A binder for this site on the photosystem I assembly protein BtpA, from Archaeoglobaceae, faces a mixed chemical problem. Nonpolar side chains on strands and loops lie among acidic and basic groups, so the binder must cover a greasy surface without stranding the charges around it.

Target sequence: MIIGVLHLKPLPGSPRYSDFNEVIEHAVRNAGKLEEGGVSAILVENYGDFPYLREVGKETVACMTAVIKEIQKEIHIPVGVNVLRNDAIASCAIAKAAGAEFIRVNQAAFPSAAPEGFLEPAAGTLARYMRMIDLKARVYADVNVKHAVHFAAIEDYLENIERTFADAVIVTGKKTGMAPDLAELKKIKEAVEIPVFAGSGINTSNIARFAEYADGFIVGSYFKAGDEIEVEKVEKLCRLARSLKR

Starting binder, a 123-residue nanobody: EVKLVESGGGLVQPGGSLRLSCAASGGTFSLYEMGWYRQTPGKQRDLVADILTNGLTNYGDSVKGRFTISRDNTKNTVYLQMNSLKPEDTAVYYCARAVEPAGFSRPSEYGYWGQGTQVTVSS

Predicted starting complex, target first:
């Protein structure tokens, strides 16, 4: 399974916002390229909105929902939502309104310290909110998310991540690495019974090694040239990933 | 090769109970969502129940409170306990597995199907 990441241009209300029609056009065009290239699903992130808020405004929720609805007119594969940084409630609200099928949660258990501030564990509030709005989307939770200082040992995090009702865990690679730490990925795979996705640094040169332990992949930057998705890169990686499917 | 084999169907009186089993082989069972669907002649398959990789369950409205889905990852088996059976529960019951690990919440995500087992609820 390859999940392609769609990084949105700056949305209304963010510091670098310029034109909402451009946001929609770019999103629809690049979602189309991801589908054409053969990804299994698309994860939509408000990537252009840095510096991020831990709790986004109503304008972000409304505008991301509108963008996803426009994308869904043109594509037919599942769409997921991650509202950076760790706004799991906003992600759920967007997912319900747009009919998105999964969310990514950066901090499900234990707190961490990030450039955006203190990231509080989302799992308890998330589980209750999903029941309240009758949202049946899948929950993919990061383990030791990048750009944060974690207070818990990874073993304690992993024990509690399964109790968060996450459907899968996401393991991101090292900040500096062209390749993630395979030994850490192996340890995480052995510690959990739910699927493990590798979330960074994946390319055609390394995917075969990570496929020994990763059950799926979340790929963003590898597919891009500048701010555009390159269909040929998507096709190559997805074809290779299918040949490794167990 | 992914294979799904249902068992436990049969004839039962209204108000009775049956337990369906689905033995799965091929691939790593615990990574995939499993479901039960049912079909009457001339109609589409309807969701009866599904069970997620995290153990959460969903039910069709007509079976809530009467049916229970469960899984045993050590036996690669998914079960459907059917209680308080009604004549309207008469159908062929199909076991299904998601195509992708963790899966997504739509019927088209189930790509592997068993042959089905007949359940008949009649006096």
């Amino acid at each position: 399974m390859i999940i392609g990441v769609l990084h949105l241009k700056p949305l209304p209300g963010s510091p670098r916002y310029s034109d909402f029609n451009e946001v929609i056009e770019h999103a629809v065009r690049n979602a189309g390229k991801l589908e054409e290239g053969g990804v299994s699903a698309i994860l939509v992130e408000n990537y252009g909105d840095f510096p991020y808020l831990r709790e986004v405004g109503k304008e972000t929720v409304a505008c991301m929902t509108a963008v996803i609805k426009e994308i869904q007119k043109e594509i037919h594969i599942p769409v997921g939502v991650n509202v950076l940084r760790n706004d799991a409630i906003a992600s759920c609200a967007i997912a319900k309104a747009a009919g998105a099928e999964f969310i990514r949660v950066n901090q499900a258990a234990f707190p961490s310290a990030a450039p955006e501030g203190f990231l509080e564990p989302a799992a308890g509030t998330l589980a209750r909110y999903m029941r309240m709005i009758d949202l049946k989307a899948r929950v993919y939770a990061d383990v030791n998310v990048k750009h944060a200082v974690h207070f818990a040992a990874i073993e304690d995090y992993l024990e509690n991540i399964e109790r968060t009702f996450a459907d899968a865990v996401i393991v991101t690679g090292k900040k500096t690495g062209m390749a993630p730490d395979l030994a850490e990925l192996k340890k995480i795979k052995e510690a959990v019974e739910i699927p493990v996705f590798a979330g960074s640094g994946i390319n055609t040169s390394n995917i075969a090694r990570f496929a020994e332990y990763a059950d799926g992949f979340i790929v963003g930057s590898y597919f891009k040239a500048g701010d555009e998705i390159e269909v040929e890169k998507v096709e190559k990686l997805c074809r290779l990933a299918r040949s490794l499917k167990r | 090769e992914v294979k799904l084999v249902e068992s436990g169907g049969g004839l039962v009186q209204p108000g009775g109970s049956l337990r369906l089993s689905c033995a799965a082989s091929g691939g790593t069972f615990s990574l995939y969502e499993m479901g039960w669907y049912r079909q009457t002649p001339g109609k589409q398959r309807d969701l009866v129940a599904d069970i997620l990789t995290n153990g959460l369950t969903n039910y069709g409205d007509s079976v809530k409170g009467r049916f229970t889905i469960s899984r045993d990852n050590t036996k690669n088996t998914v079960y459907l306990q059917m209680n308080s059976l009604k004549p309207e529960d008469t159908a062929v019951y199909y076991c299904a597995r998601a195509v992708e690990p963790a899966g997504f919440s739509r019927p088209s995500e189930y790509g592997y199907w068993g042959q089905g087992t007949q359940v008949t609820v009649s006096s």

All structures and outcomes here are computed predictions, not assay measurements. Residues are numbered sequentially along each chain, rather than by an antibody scheme. Each variant is compared with its parent, the best design so far.

## Variant 1: T53K and F104V

In the binder's CDR2, T53 hydrogen-bonds to the backbone of target D167 and touches P195. In CDR3, F104 rests against target M1, A41, P78 and F102. Together, T53K and F104V probably make a far worse binder.

No reliable bound structure emerges. Lysine may disrupt the short hydrogen bond, and valine may leave the nonpolar patch underfilled, but their effects cannot be separated.

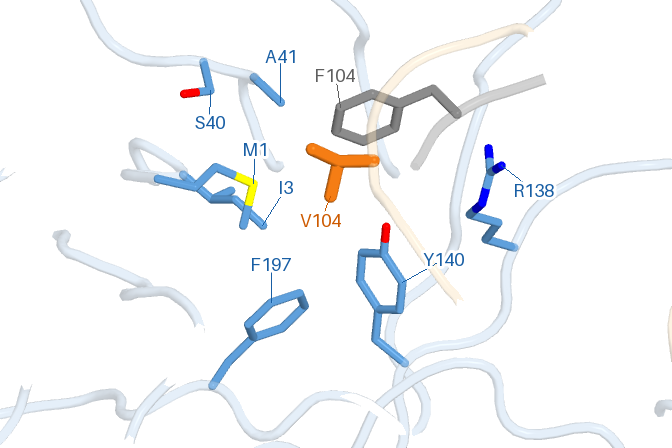
F104V near target M1, A41 and Y140, with the old side chain gray, the new one orange and target residues blue. Here and below, any dashes link polar atoms that lie close in one sampled model; the text follows the consensus of the predictions, so the two can differ.

## Variant 2: G103R

G103, in CDR3, hydrogen-bonds through its backbone to target Y140. With G103R, predicted binding deteriorates sharply.

The binder cannot be placed with confidence. The loop may need glycine's conformational freedom or its close approach to the target strand.

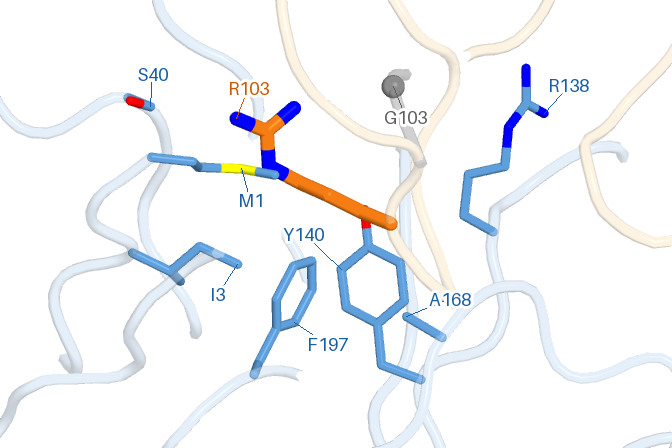
G103R overlaid on the parent's pose, near target M1, Y140 and F197.

## Variant 3: L52D and N58Q

In CDR2, L52 lies against target R138, while N58 only grazes target K136. The complex bearing L52D and N58Q is likely much looser than the parent's.

Its geometry is uncertain. Aspartate might seem a natural partner for R138, but it removes nonpolar surface and brings negative charge near target D167. The longer side chain at binder position 58 could also contribute.

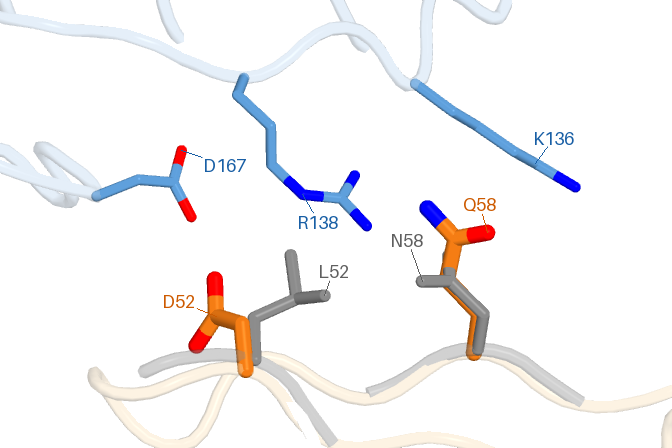
L52D and N58Q overlaid on the parent's pose, with target K136, R138 and D167.

## Variant 4: E100D and R106S

In CDR3, E100 touches target M1 and forms a salt bridge with K245. Binder R106 pairs with target E101, lies against P78 and hydrogen-bonds to the H76 backbone. For E100D with R106S, the model predicts severely impaired binding.

No dependable pose results. Both side chains become shorter, and serine also gives up a charge, so either change could break an ion pair.

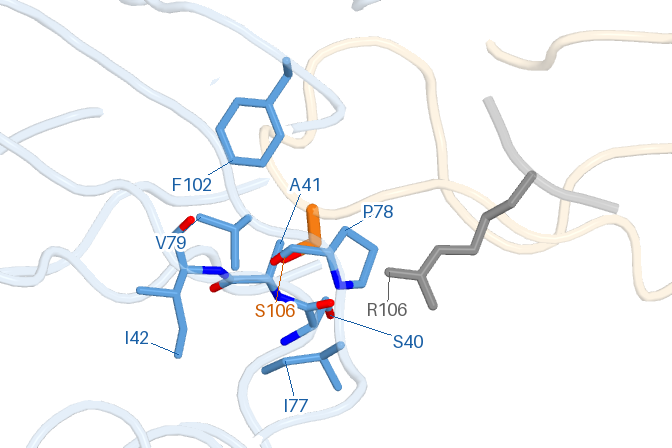
R106S overlaid on the parent's pose, near target I77, P78 and F102.

## Variant 5: G103A

G103A adds just a methyl group to the residue whose backbone bonds to target Y140. This variant is expected to bind far more weakly.

Again the binder finds no convincing placement. Since even alanine is costly, arginine's charge and length are probably not the whole explanation for variant 2.

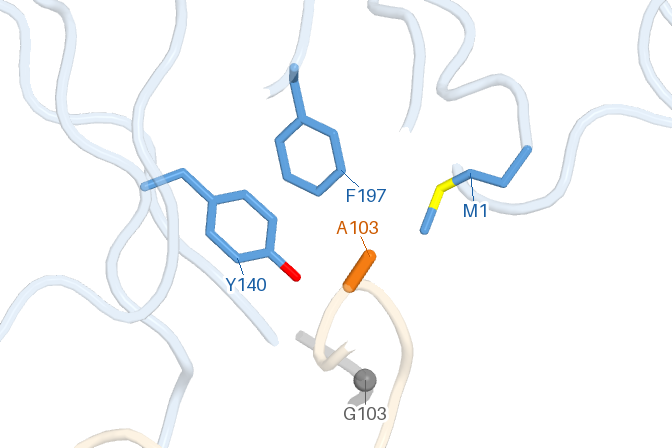
G103A with target M1, Y140 and F197.

## Variant 6: E109Y

E109, in CDR3, makes only glancing contact with target P78. Per the model, E109Y probably enhances recognition of the target, and it is carried forward.

Tyrosine also scarcely reaches P78, so its own contacts do not explain the gain. The loop may settle differently: binder E100 gains a hydrogen bond to target S40, A102 meets target F197 and S105 meets target K136, while P101 leaves target D215.

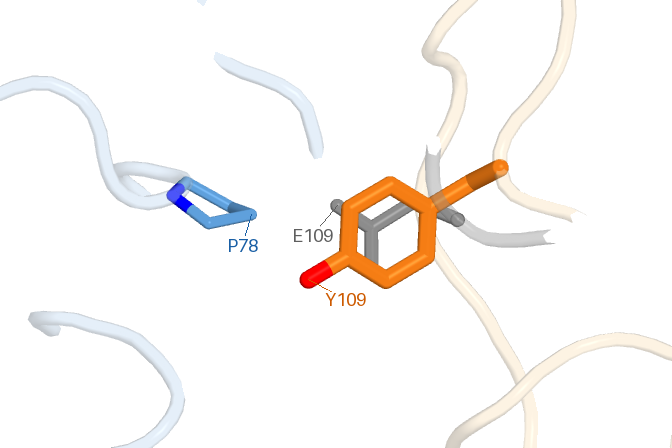
E109Y beside target P78.

## Variant 7: L56R

In this parent, L56 of CDR2 has no consistent contact with the target. L56R probably makes a better binder, and this variant becomes the parent.

Arginine lies against target F165 and forms a salt bridge with D167. Its hydrocarbon stem and charged tip plausibly suit this pairing of an aromatic ring and an acid. Elsewhere, binder N58 gains a hydrogen bond to target K136, P101 regains target D215, and binder E33 no longer sits close to the like charge of D167.

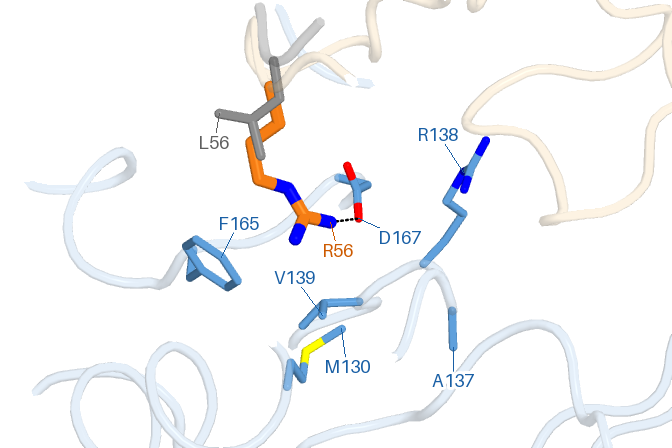
L56R near target R138, F165 and D167.

## Variant 8: R56K and A102R

Binder R56 engages target F165 and D167, while A102 in CDR3 nestles against target Y140, P195 and F197. With R56K and A102R together, computed binding falls steeply.

The bound arrangement is unresolved. Lysine preserves the charge at position 56, whereas A102R puts a large cation into a mostly nonpolar spot. The latter is the likelier cause, although neither change is tested alone.

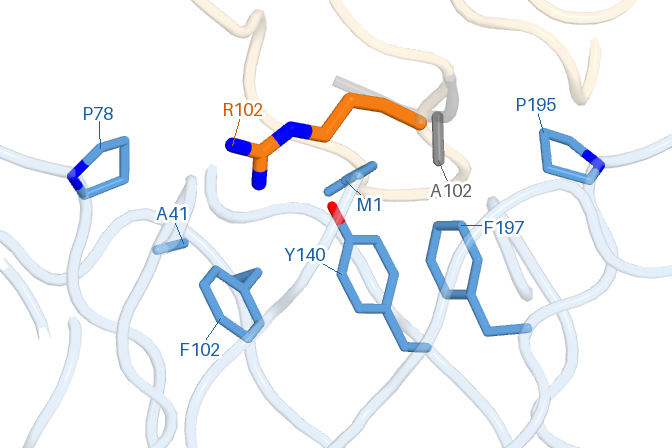
A102R overlaid on the parent's pose, near target Y140, P195 and F197.

## Variant 9: N54S and Y109N

N54, in CDR2, touches target A166 and D167, hydrogen-bonding to D167 and the A166 backbone. Binder Y109 now has no lasting target contact. The complex bearing N54S and Y109N is likely tighter than the parent's, and both changes are kept.

Serine retains the bond to D167 and also touches target F165, while N109 stays clear of steady contact. Binder L52 now reaches D167 and S105 bonds to the backbone of target E101, although N58 loses its bond to target K136. The smaller serine may let CDR2 sit more snugly, but the gain belongs to the pair.

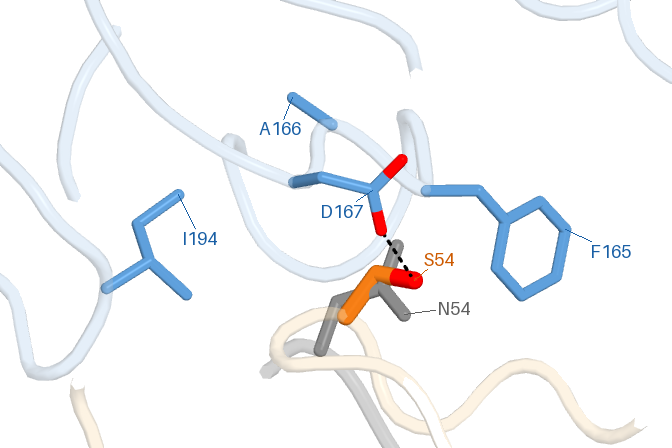
N54S with target F165, A166 and D167.

## Variant 10: S54F

Binder S54 sits against target F165 and D167 and hydrogen-bonds to the latter. For S54F, the model gives greatly weakened binding.

The ring, which cannot make that bond, lies against target E162 and I194 instead. Binder T53 loses its hold on target D167 and P195, and R56 leaves F165, suggesting that the bulk displaces neighbouring parts of CDR2.

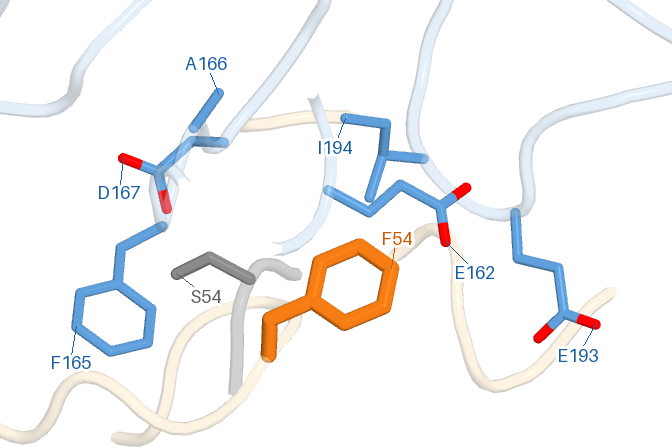
S54F among target E162, F165, D167 and I194.

## Variant 11: D50S and S54T

In CDR2, D50 forms a salt bridge with target R138, and S54 contacts target F165 and D167. The variant carrying D50S and S54T is predicted to be heavily impaired.

The salt bridge disappears. Threonine keeps the hydrogen bond to D167 but loses serine's close packing. CDR3 gains hydrogen bonds to target R138 and Y140, while binder S30, L31 and L52 lose contacts. The missing charge, the added methyl or both may be responsible.

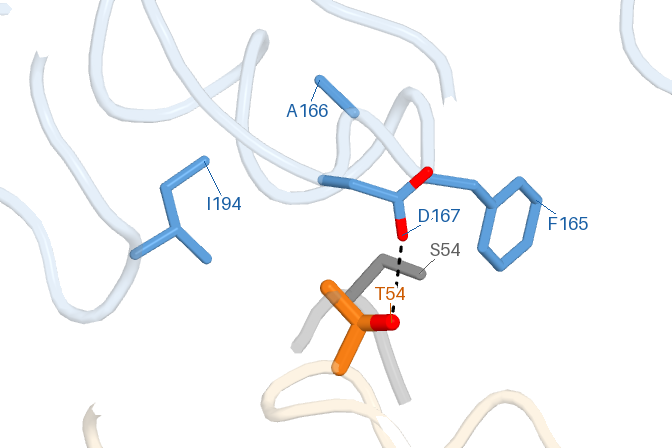
S54T near target F165, A166 and D167.

## Variant 12: G103E

G103E places an acid at the glycine whose backbone bonds to target Y140. According to the model, it probably impairs recognition.

Glutamate loses that bond and merely brushes target M1. Binder F104 also loses its backbone bond to target R138. As with alanine and arginine, a side chain here appears to disturb the loop's fit against the strand.

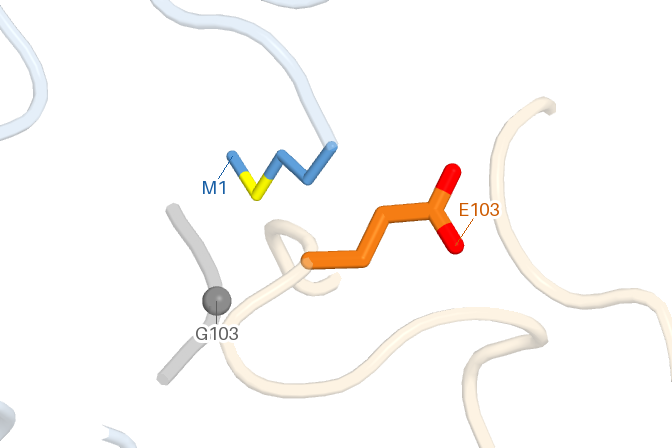
G103E beside target M1.

## Variant 13: S105H

S105, in CDR3, hydrogen-bonds to the backbone of target E101 and touches E101, K136 and R138. S105H probably yields a worse binder.

Histidine keeps only the contact with K136. Its ring may be too bulky for the space that serine occupies.

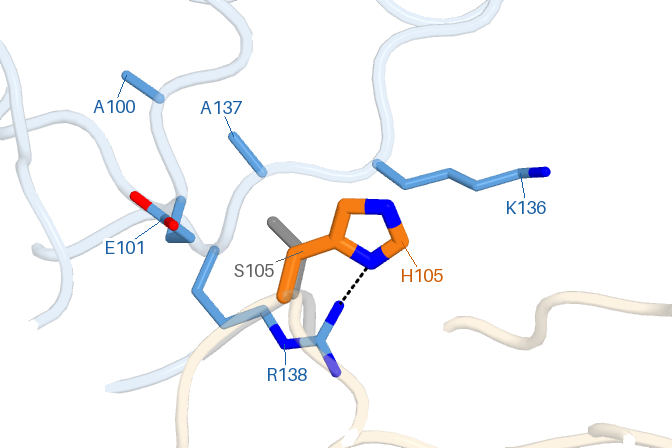
S105H with target E101, K136 and R138.

## Variant 14: S105D

S105D replaces the same serine, lying against target E101, K136 and R138, with a short acid. Predicted binding holds about steady, and the parent is retained.

Aspartate touches E101 and K136, makes a backbone-to-backbone hydrogen bond with E101 and forms a salt bridge with R138. Binder R106 also gains a bond to the backbone of target I77. The cost of stripping water from a carboxylate near E101 may offset these additions.

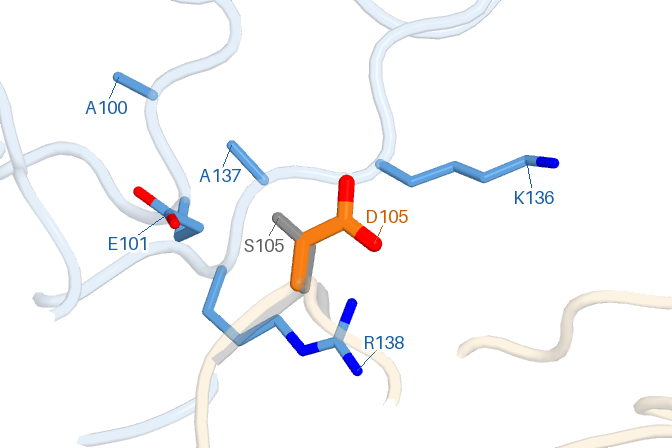
S105D with target E101, K136 and R138.

## What the target favors

The best design overall is variant 9, which differs from the start by N54S, L56R and E109N. It is predicted to bind far better than the start, with a confidently modelled interface.

Final sequence: EVKLVESGGGLVQPGGSLRLSCAASGGTFSLYEMGWYRQTPGKQRDLVADILTSGRTNYGDSVKGRFTISRDNTKNTVYLQMNSLKPEDTAVYYCARAVEPAGFSRPSNYGYWGQGTQVTVSS

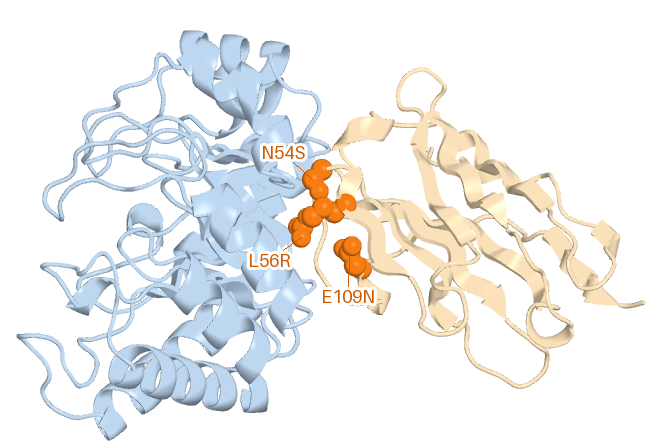
The final complex, with the target pale blue, the binder pale orange and side chains that differ from the start as orange spheres.

The predictions favor a CDR3 that fits closely against the target's strands: alanine at 102, glycine at 103 beside target Y140, and phenylalanine at 104 on the nonpolar patch. Binder position 105 accepts a compact polar residue, serine or aspartate, and R106 pairs with target E101. The case for glycine rests on single changes, whereas binder positions 100, 102, 104 and 106 are varied only in pairs of changes.

In CDR2, they favor surrounding target D167 with threonine at 53, a small hydrogen-bond donor at 54 and arginine at 56, the last supported by a single change. Target R138 is met by the binder's acids E33 and D50 and by nonpolar L52. The predictions argue against a side chain at 103 or a ring at 54 or 105 and, less directly, against bulk at 102 or removing the existing salt bridges.